# Editing a nanobody against an Oscillospiraceae helix-turn-helix domain-containing protein

Target sequence: MSESAKVLLNDRIEELSALIEANPICLPVSSVAAFLHVKPDALRASMEQGRCPFGFAWKLGDRAAYKVPTLAFYSWLIGAPI

Starting nanobody, numbered sequentially along the chain: QVQLVETGGGLVQAGGSLRLSCATSGFIFSLYPMGWYRQAPGKERELVASIASDGETDYADSVKGRFTISRDNAKNTISLEMNSLKPDDTAVYYCNILGGFGLPGDNWGQGTQVTVSS

Folding the sequences together gives this model.
């Protein structure tokens, strides 16, 4: 593995660790979207459609809610079943 | 396989109280938002209370202030405390996992009947 690839990998690990430390229970949708290099609206849409394996959306009346449990996201990233 | 078992329903007079319970198995309970739905005869099933994995709750306007949802992650259960019951609350009550704007799939329990007489 090249030295530049090792630096990139370490930067990603540090970014993930900081995100988990700041958000031990649930992650902000915007932070997860930024980490995955996707648009927040695309992530929310996948949650609305029930197609996101680590994030959940529901409606109560006219109000929408979105939650990304930190352990669900971490488990998905490392390939563990949730 | 996901299993959901609702208990605690019954017949009560208006103004009365009931406490419903939902026992769950077959999934990692603490990761999932949960909710209570109800279905009156001839009506579509509706979500009346939700509780997220972080404990945040919300309620339909028709039950706010009268119903309280709670969860116990150690026991894999959710509960619904229902106070000041009205005849309009008469329905079969169901719990389920929340995760999508549509209704959850075919993972429904048998429900528990709540009947509120005037």
């Amino acid at each position: 593995m090249s030295e530049s690839a090792k630096v990139l990998l370490n930067d990603r690990i540090e970014e993930l660790s900081a995100l988990i430390e700041a958000n031990p229970i649930c992650l902000p949708v915007s932070s997860v979207a930024a980490f995955l290099h996707v648009k927040p609206d695309a992530l929310r849409a996948s949650m609305e459609q029930g197609r996101c394996p680590f994030g959940f959306a529901w409606k109560l009346g006219d109000r929408a809610a979105y939650k990304v449990p930190t352990l669900a996201f971490y488990s998905w990233l490392i390939g563990a079943p949730i | 396989q996901v299993q959901l078992v609702e208990t605690g329903g019954g017949l009560v007079q208006a103004g009365g109280s009931l406490r419903l319970s939902c026992a769950t198995s077959g999934f990692i309970f603490s990761l999932y938002p949960m909710g209570w739905y109800r279905q009156a005869p001839g009506k579509e099933r509706e979500l009346v209370a939700s509780i997220a994995s972080d404990g945040e709750t919300d309620y339909a306007d028709s039950v706010k202030g009268r119903f309280t949802i709670s969860r116990d992650n150690a026991k894999n259960t959710i509960s619904l405390e229902m106070n000041s019951l009205k005849p309009d609350d008469t329905a079969v009550y169901y719990c389920n996992i929340l995760g999508g704007f549509g209704l959850p799939g075919d993972n429904w329990g048998q429900g528990t009947q709540v009947t509120v007489s005037s």

All structures and binding changes here come from computer predictions, not laboratory measurements.

## Mutant 1

In the nanobody's CDR3, L98 rests against target W58, while G99 grazes target M47, G50, F56 and A57. What do L98F and G99Y do together?

The mutant is a much poorer predicted binder, so the starting design remains the parent. The model cannot place it reliably on the target. The rings may crowd the loop, though neither edit can be blamed individually.

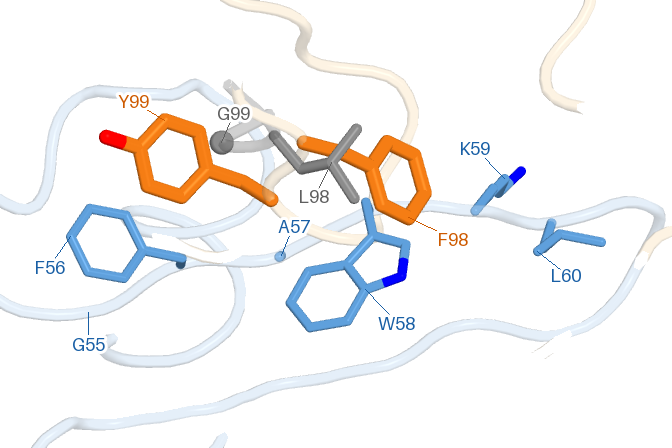
L98F and G99Y, overlaid on the parent's pose near target F56, A57 and W58, with old side chains gray, new ones orange and target residues blue. Here and below, any dashes link polar atoms that lie close in one sampled model; the text goes by what most predictions agree on, which may be fewer bonds.

## Mutant 2

Binder F101, in CDR3, lies against target E48, A57, W58, K59 and A64 and makes a backbone-to-backbone hydrogen bond with E48. How does F101Y compare?

It is a far poorer predicted binder, with no dependable pose. Tyrosine adds only a hydroxyl, which may lack room or a bonding partner where the ring sits.

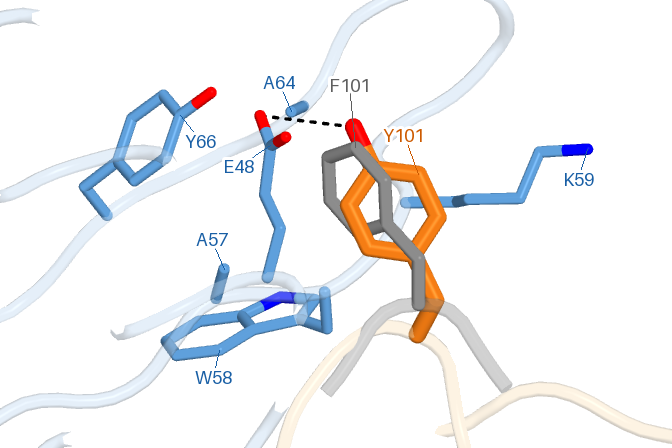
F101Y beside target E48, W58, K59 and A64.

## Mutant 3

Binder G99 has no side chain and only skims target M47, G50, F56 and A57. What follows from G99Q alone?

The result is a much poorer predicted binder. Q99 skims the same residues, so the contacts do not explain the loss. The loop may need a backbone shape that glycine adopts most easily.

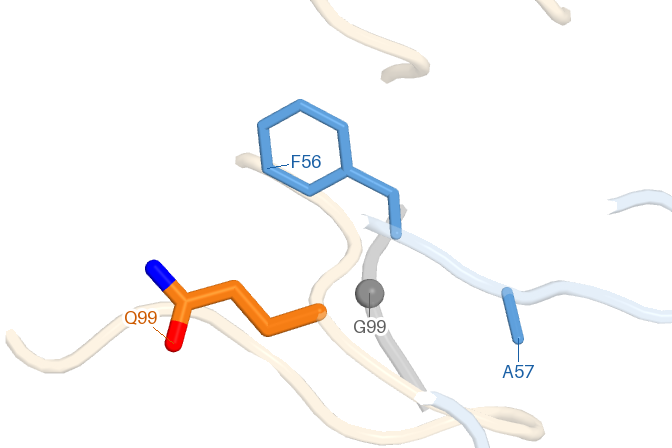
G99Q near target F56 and A57.

## Mutant 4

Binder Y32, in CDR1, leans on target F56, and G99 lies lightly against the same area. What happens with Y32K and G99Q?

This pair gives a far poorer predicted binder whose placement is uncertain. G99Q was already costly alone, so we learn little about the lysine.

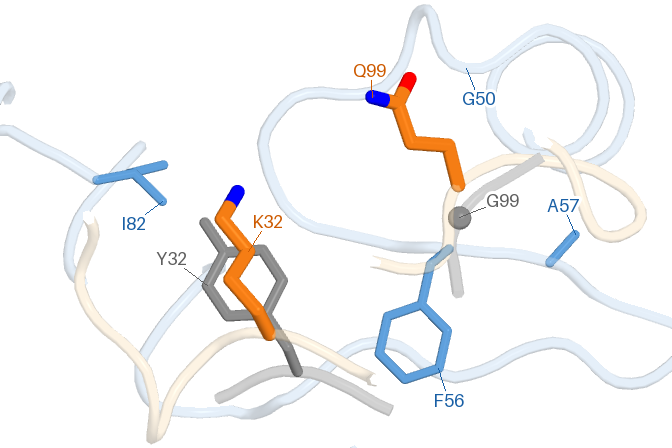
Y32K and G99Q with target F56, A57 and I82.

## Mutant 5

In CDR2, binder D54 touches target I25 and C26 and forms a salt bridge with K67. How does D54Y fare?

The mutant is a much poorer predicted binder and has no trustworthy pose. Tyrosine gives up the charge that complements K67 and adds bulk; either could be responsible.

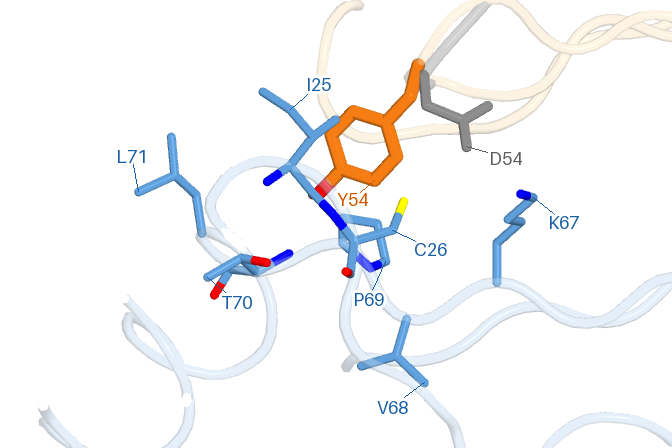
D54Y on the parent's pose, near target I25, C26 and K67.

## Mutant 6

Binder I28, in CDR1, contacts target I82, while F101 sits against target E48, A57, W58, K59 and A64. What is the effect of I28M with F101R?

This is a better predicted binder, and it becomes the parent. R101 lies against target P53 and hydrogen-bonds to its backbone, while M28 has no consistent partner. Binder A52 loses its contact with target W58, and binder G100 its backbone bond to target A57. These changes do not readily explain the gain, and neither edit is tested alone.

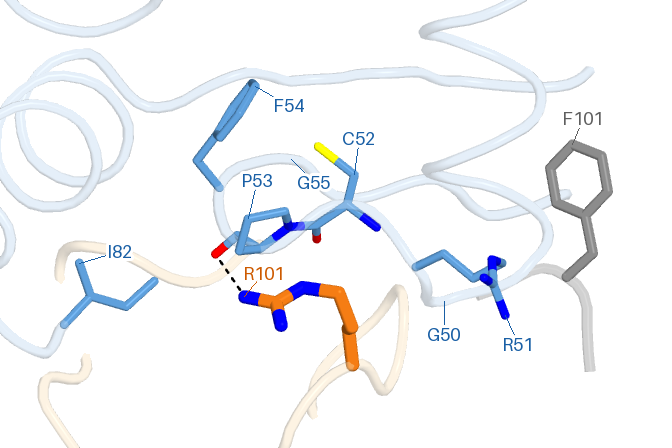
F101R near target R51, P53 and F54, with the old binder overlaid on the new pose.

## Mutant 7

Binder S53, in CDR2, only brushes target I25, C26 and P69. What does S53D do?

It makes a far poorer predicted binder that the model cannot dock convincingly. A carboxylate may be ill suited to this largely nonpolar patch, especially beside the binder's own negative D54.

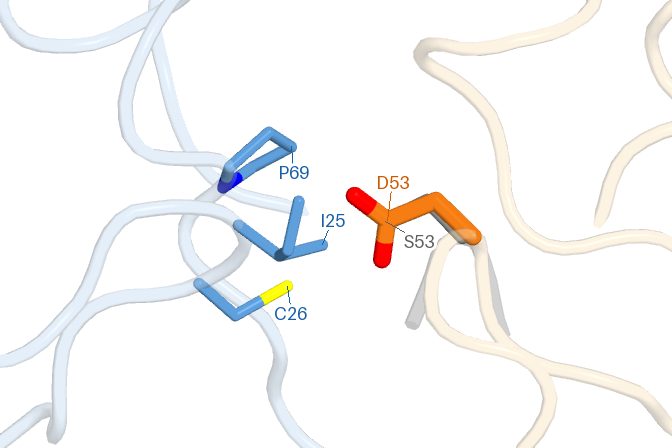
S53D on the parent's pose, facing target I25, C26 and P69.

## Mutant 8

Binder L31, in CDR1, meets target L71, and D54 pairs with target K67 while touching I25 and C26. What comes of L31D and D54P?

A much poorer predicted binder results, without a reliable pose. One edit puts charge at a hydrophobic contact, and the other removes a salt bridge and restricts the backbone. Either could account for the drop.

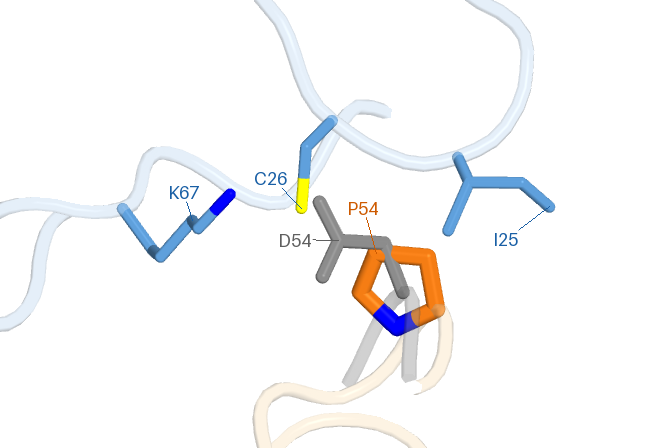
D54P on the parent's pose, beside target I25, C26 and K67.

## Mutant 9

In CDR2, binder S50 contacts target W58, and binder D58 touches target L60 and forms a salt bridge with R63. How do S50P and D58E perform?

Together they yield a far poorer predicted binder. P50 touches target W58 and L60, and E58 keeps the aspartate's contacts, but binder R101 loses its hydrogen bond to target P53. Proline may distort the binder's strand, although the edits cannot be separated.

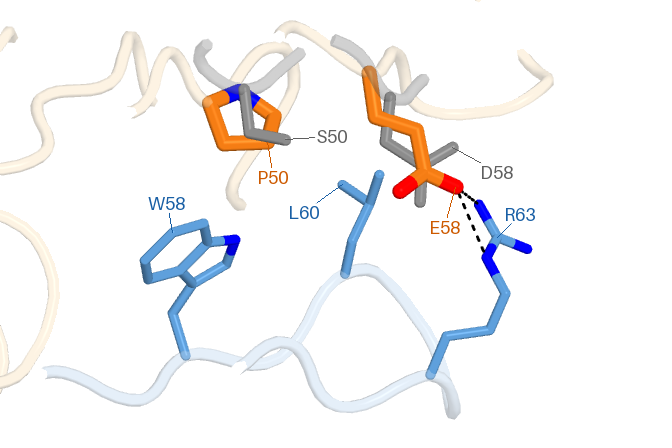
S50P and D58E with target W58, L60 and R63.

## Mutant 10

Binder L31 rests on target L71, and S53 sits at the edge of target I25, C26 and P69. What about L31A with S53R?

This mutant is a much poorer predicted binder, and its position on the target is unresolved. Alanine may be too short to reach L71, or arginine may be unwelcome so near target K67.

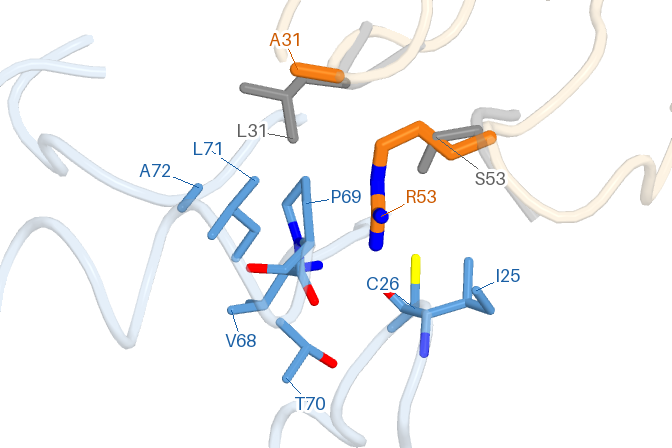
L31A and S53R on the parent's pose, near target I25, C26, P69 and L71.

## Mutant 11

Binder D54 still contacts target I25, C26 and K67. What does D54Y do in the parent carrying M28 and R101?

Again it is a far poorer predicted binder with no credible pose. The same loss in both backgrounds suggests that the small acidic side chain matters beside K67.

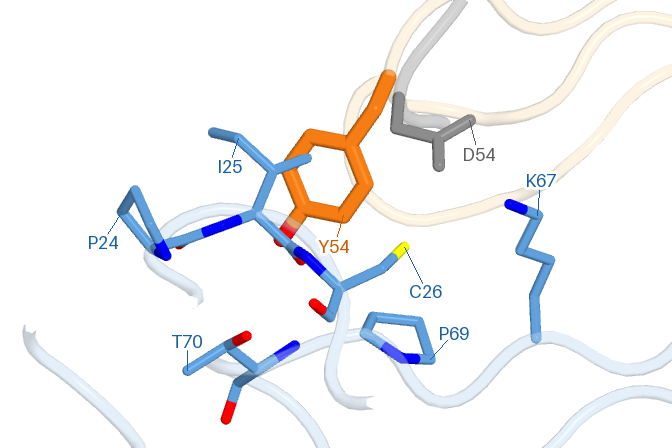
D54Y on the current parent's pose, near target I25, C26 and K67.

## Mutant 12

Binder L98 lies against target W58, and G99 now grazes target A57 and W58. How do L98Y and G99Q compare with the parent?

They produce a much poorer predicted binder, which the model cannot place with confidence. Given mutant 3, losing the glycine may suffice, leaving the tyrosine's role unclear.

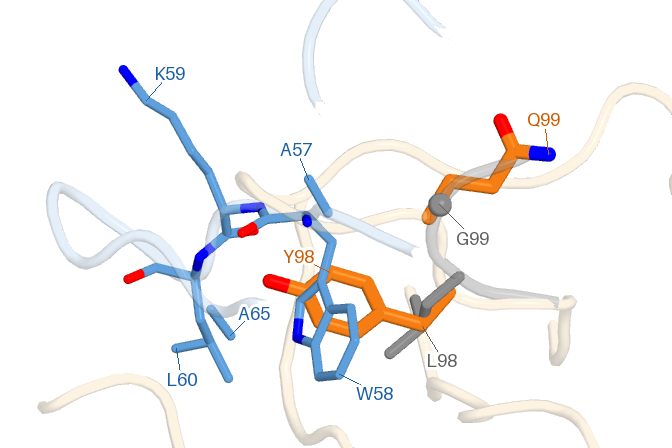
L98Y and G99Q on the parent's pose, beside target A57, W58 and K59.

## Mutant 13

Binder S50 and L98 both touch target W58. What happens when S50T accompanies L98Y?

The combination is a far poorer predicted binder, lacking a settled pose. Both edits enlarge side chains around the same tryptophan, so crowding is plausible, from either or both.

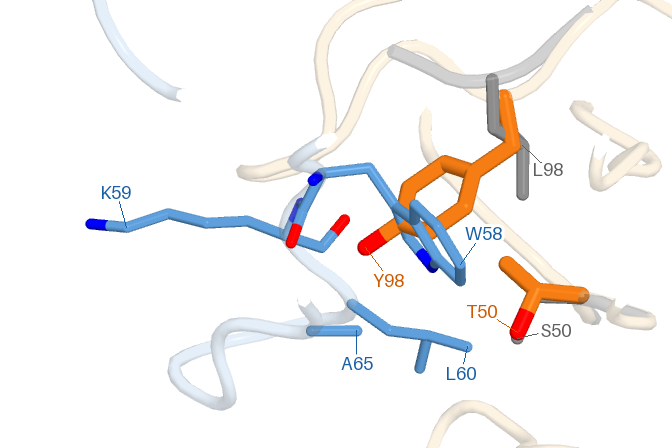
S50T and L98Y on the parent's pose, around target W58, K59 and L60.

## Mutant 14

Binder S53 makes only glancing contact with target I25, C26 and P69. What is the outcome of S53H?

The mutant is a better predicted binder and replaces the parent. H53 hydrogen-bonds to the backbone of target I25 and nestles against C26, K67 and P69. Its ring probably fills space that serine leaves empty, while offering a hydrogen-bond donor that aspartate lacks. Elsewhere, binder Y32 gains a bond to the backbone of target I82, D54 loses target I25, and R101 leaves target P53.

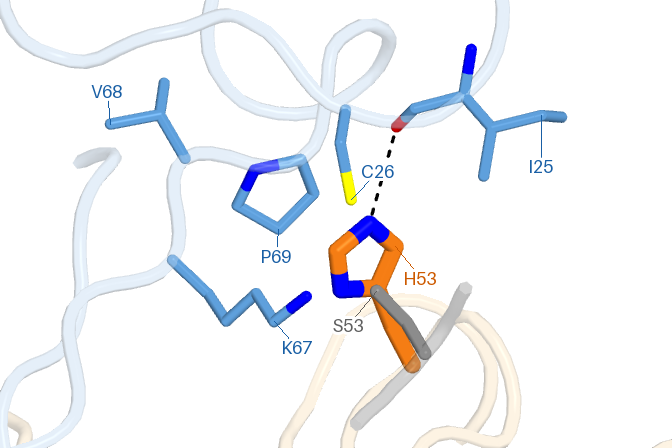
S53H with target I25, C26, K67 and P69.

## Mutant 15

Binder H53 bonds to target I25 and touches C26, K67 and P69, while G99 skims target M47, F56, A57 and W58. What do H53V and G99W do?

They give a much poorer predicted binder with an uncertain pose. Valine's side chain cannot hydrogen-bond, and tryptophan places great bulk where even glutamine was costly. Both may contribute.

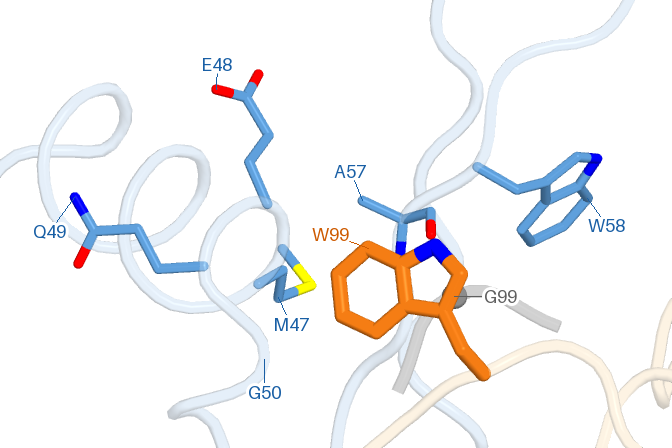
G99W near target M47, E48, A57 and W58.

## Mutant 16

Binder Y32 touches target F56 and bonds to the backbone of I82. Binder R101 now lies against target G50 and R51, bonding to the G50 backbone. How do Y32K and R101F fare?

This mutant is a better predicted binder and becomes the parent. K32 keeps the tyrosine's contacts, and F101 regains its original site and backbone bond to target E48. Binder S50 again bonds to target W58, A52 again touches it, and G100 recovers its backbone bond to target A57, though H53 loses target C26. Phenylalanine may anchor CDR3 more firmly than the shifting arginine, but mutant 6 improved without it, and the lysine's share is unknown.

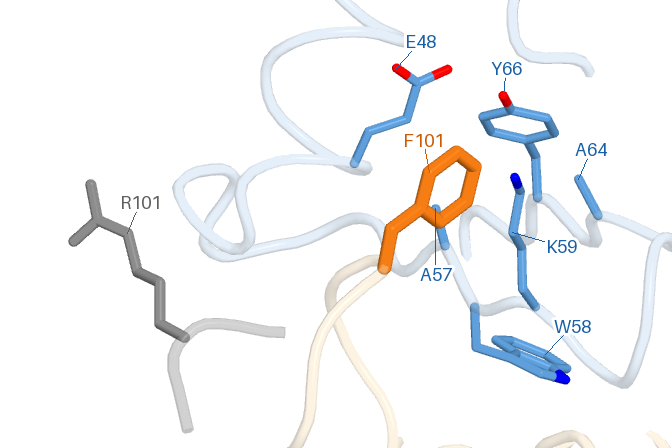
R101F among target E48, W58, K59 and A64, with the old binder overlaid on the new pose.

## The final design

Mutant 16 is the best overall, a far better predicted binder than the start, with a confidently modelled interface. It carries I28M, Y32K and S53H.

Final sequence: QVQLVETGGGLVQAGGSLRLSCATSGFMFSLKPMGWYRQAPGKERELVASIAHDGETDYADSVKGRFTISRDNAKNTISLEMNSLKPDDTAVYYCNILGGFGLPGDNWGQGTQVTVSS

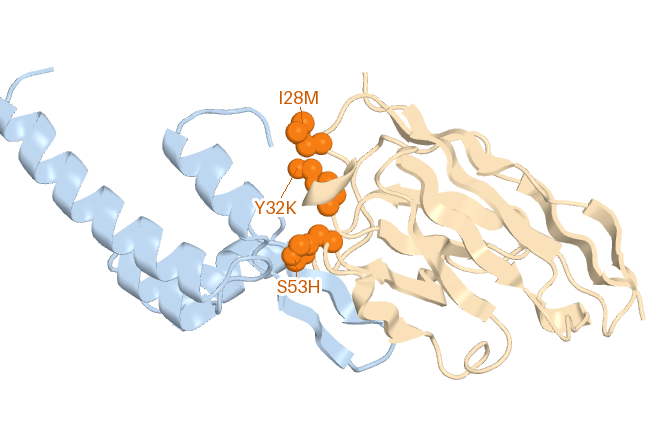
The final complex, with the target pale blue, the binder pale orange and side chains that differ from the start as orange spheres.

## What this target wants

The predictions favor a close fit around target W58, supplied by binder P33, S50, A52 and L98. In CDR3, they favor glycine at 99, with G100 and F101 bonding to the backbones of target A57 and E48. Phenylalanine suits 101 in the final design; arginine is accommodated with different contacts, but tyrosine fares badly.

In CDR2, histidine at 53 suits the patch around target I25 and P69. The modelled charge pairs join binder D54 and E56 to target K67, and binder D58 and framework D61 to target R63. In CDR1, hydrophobic M28 and L31 meet target I82, with L31 also covering L71 and A72, while lysine or tyrosine at 32 can reach F56 and the I82 backbone.

The predictions argue against replacing binder G99, putting aspartate at 53, or trading D54 for tyrosine. Aromatic rings at 98 and changes at 31 or 50 also look risky, although they appear only alongside other edits.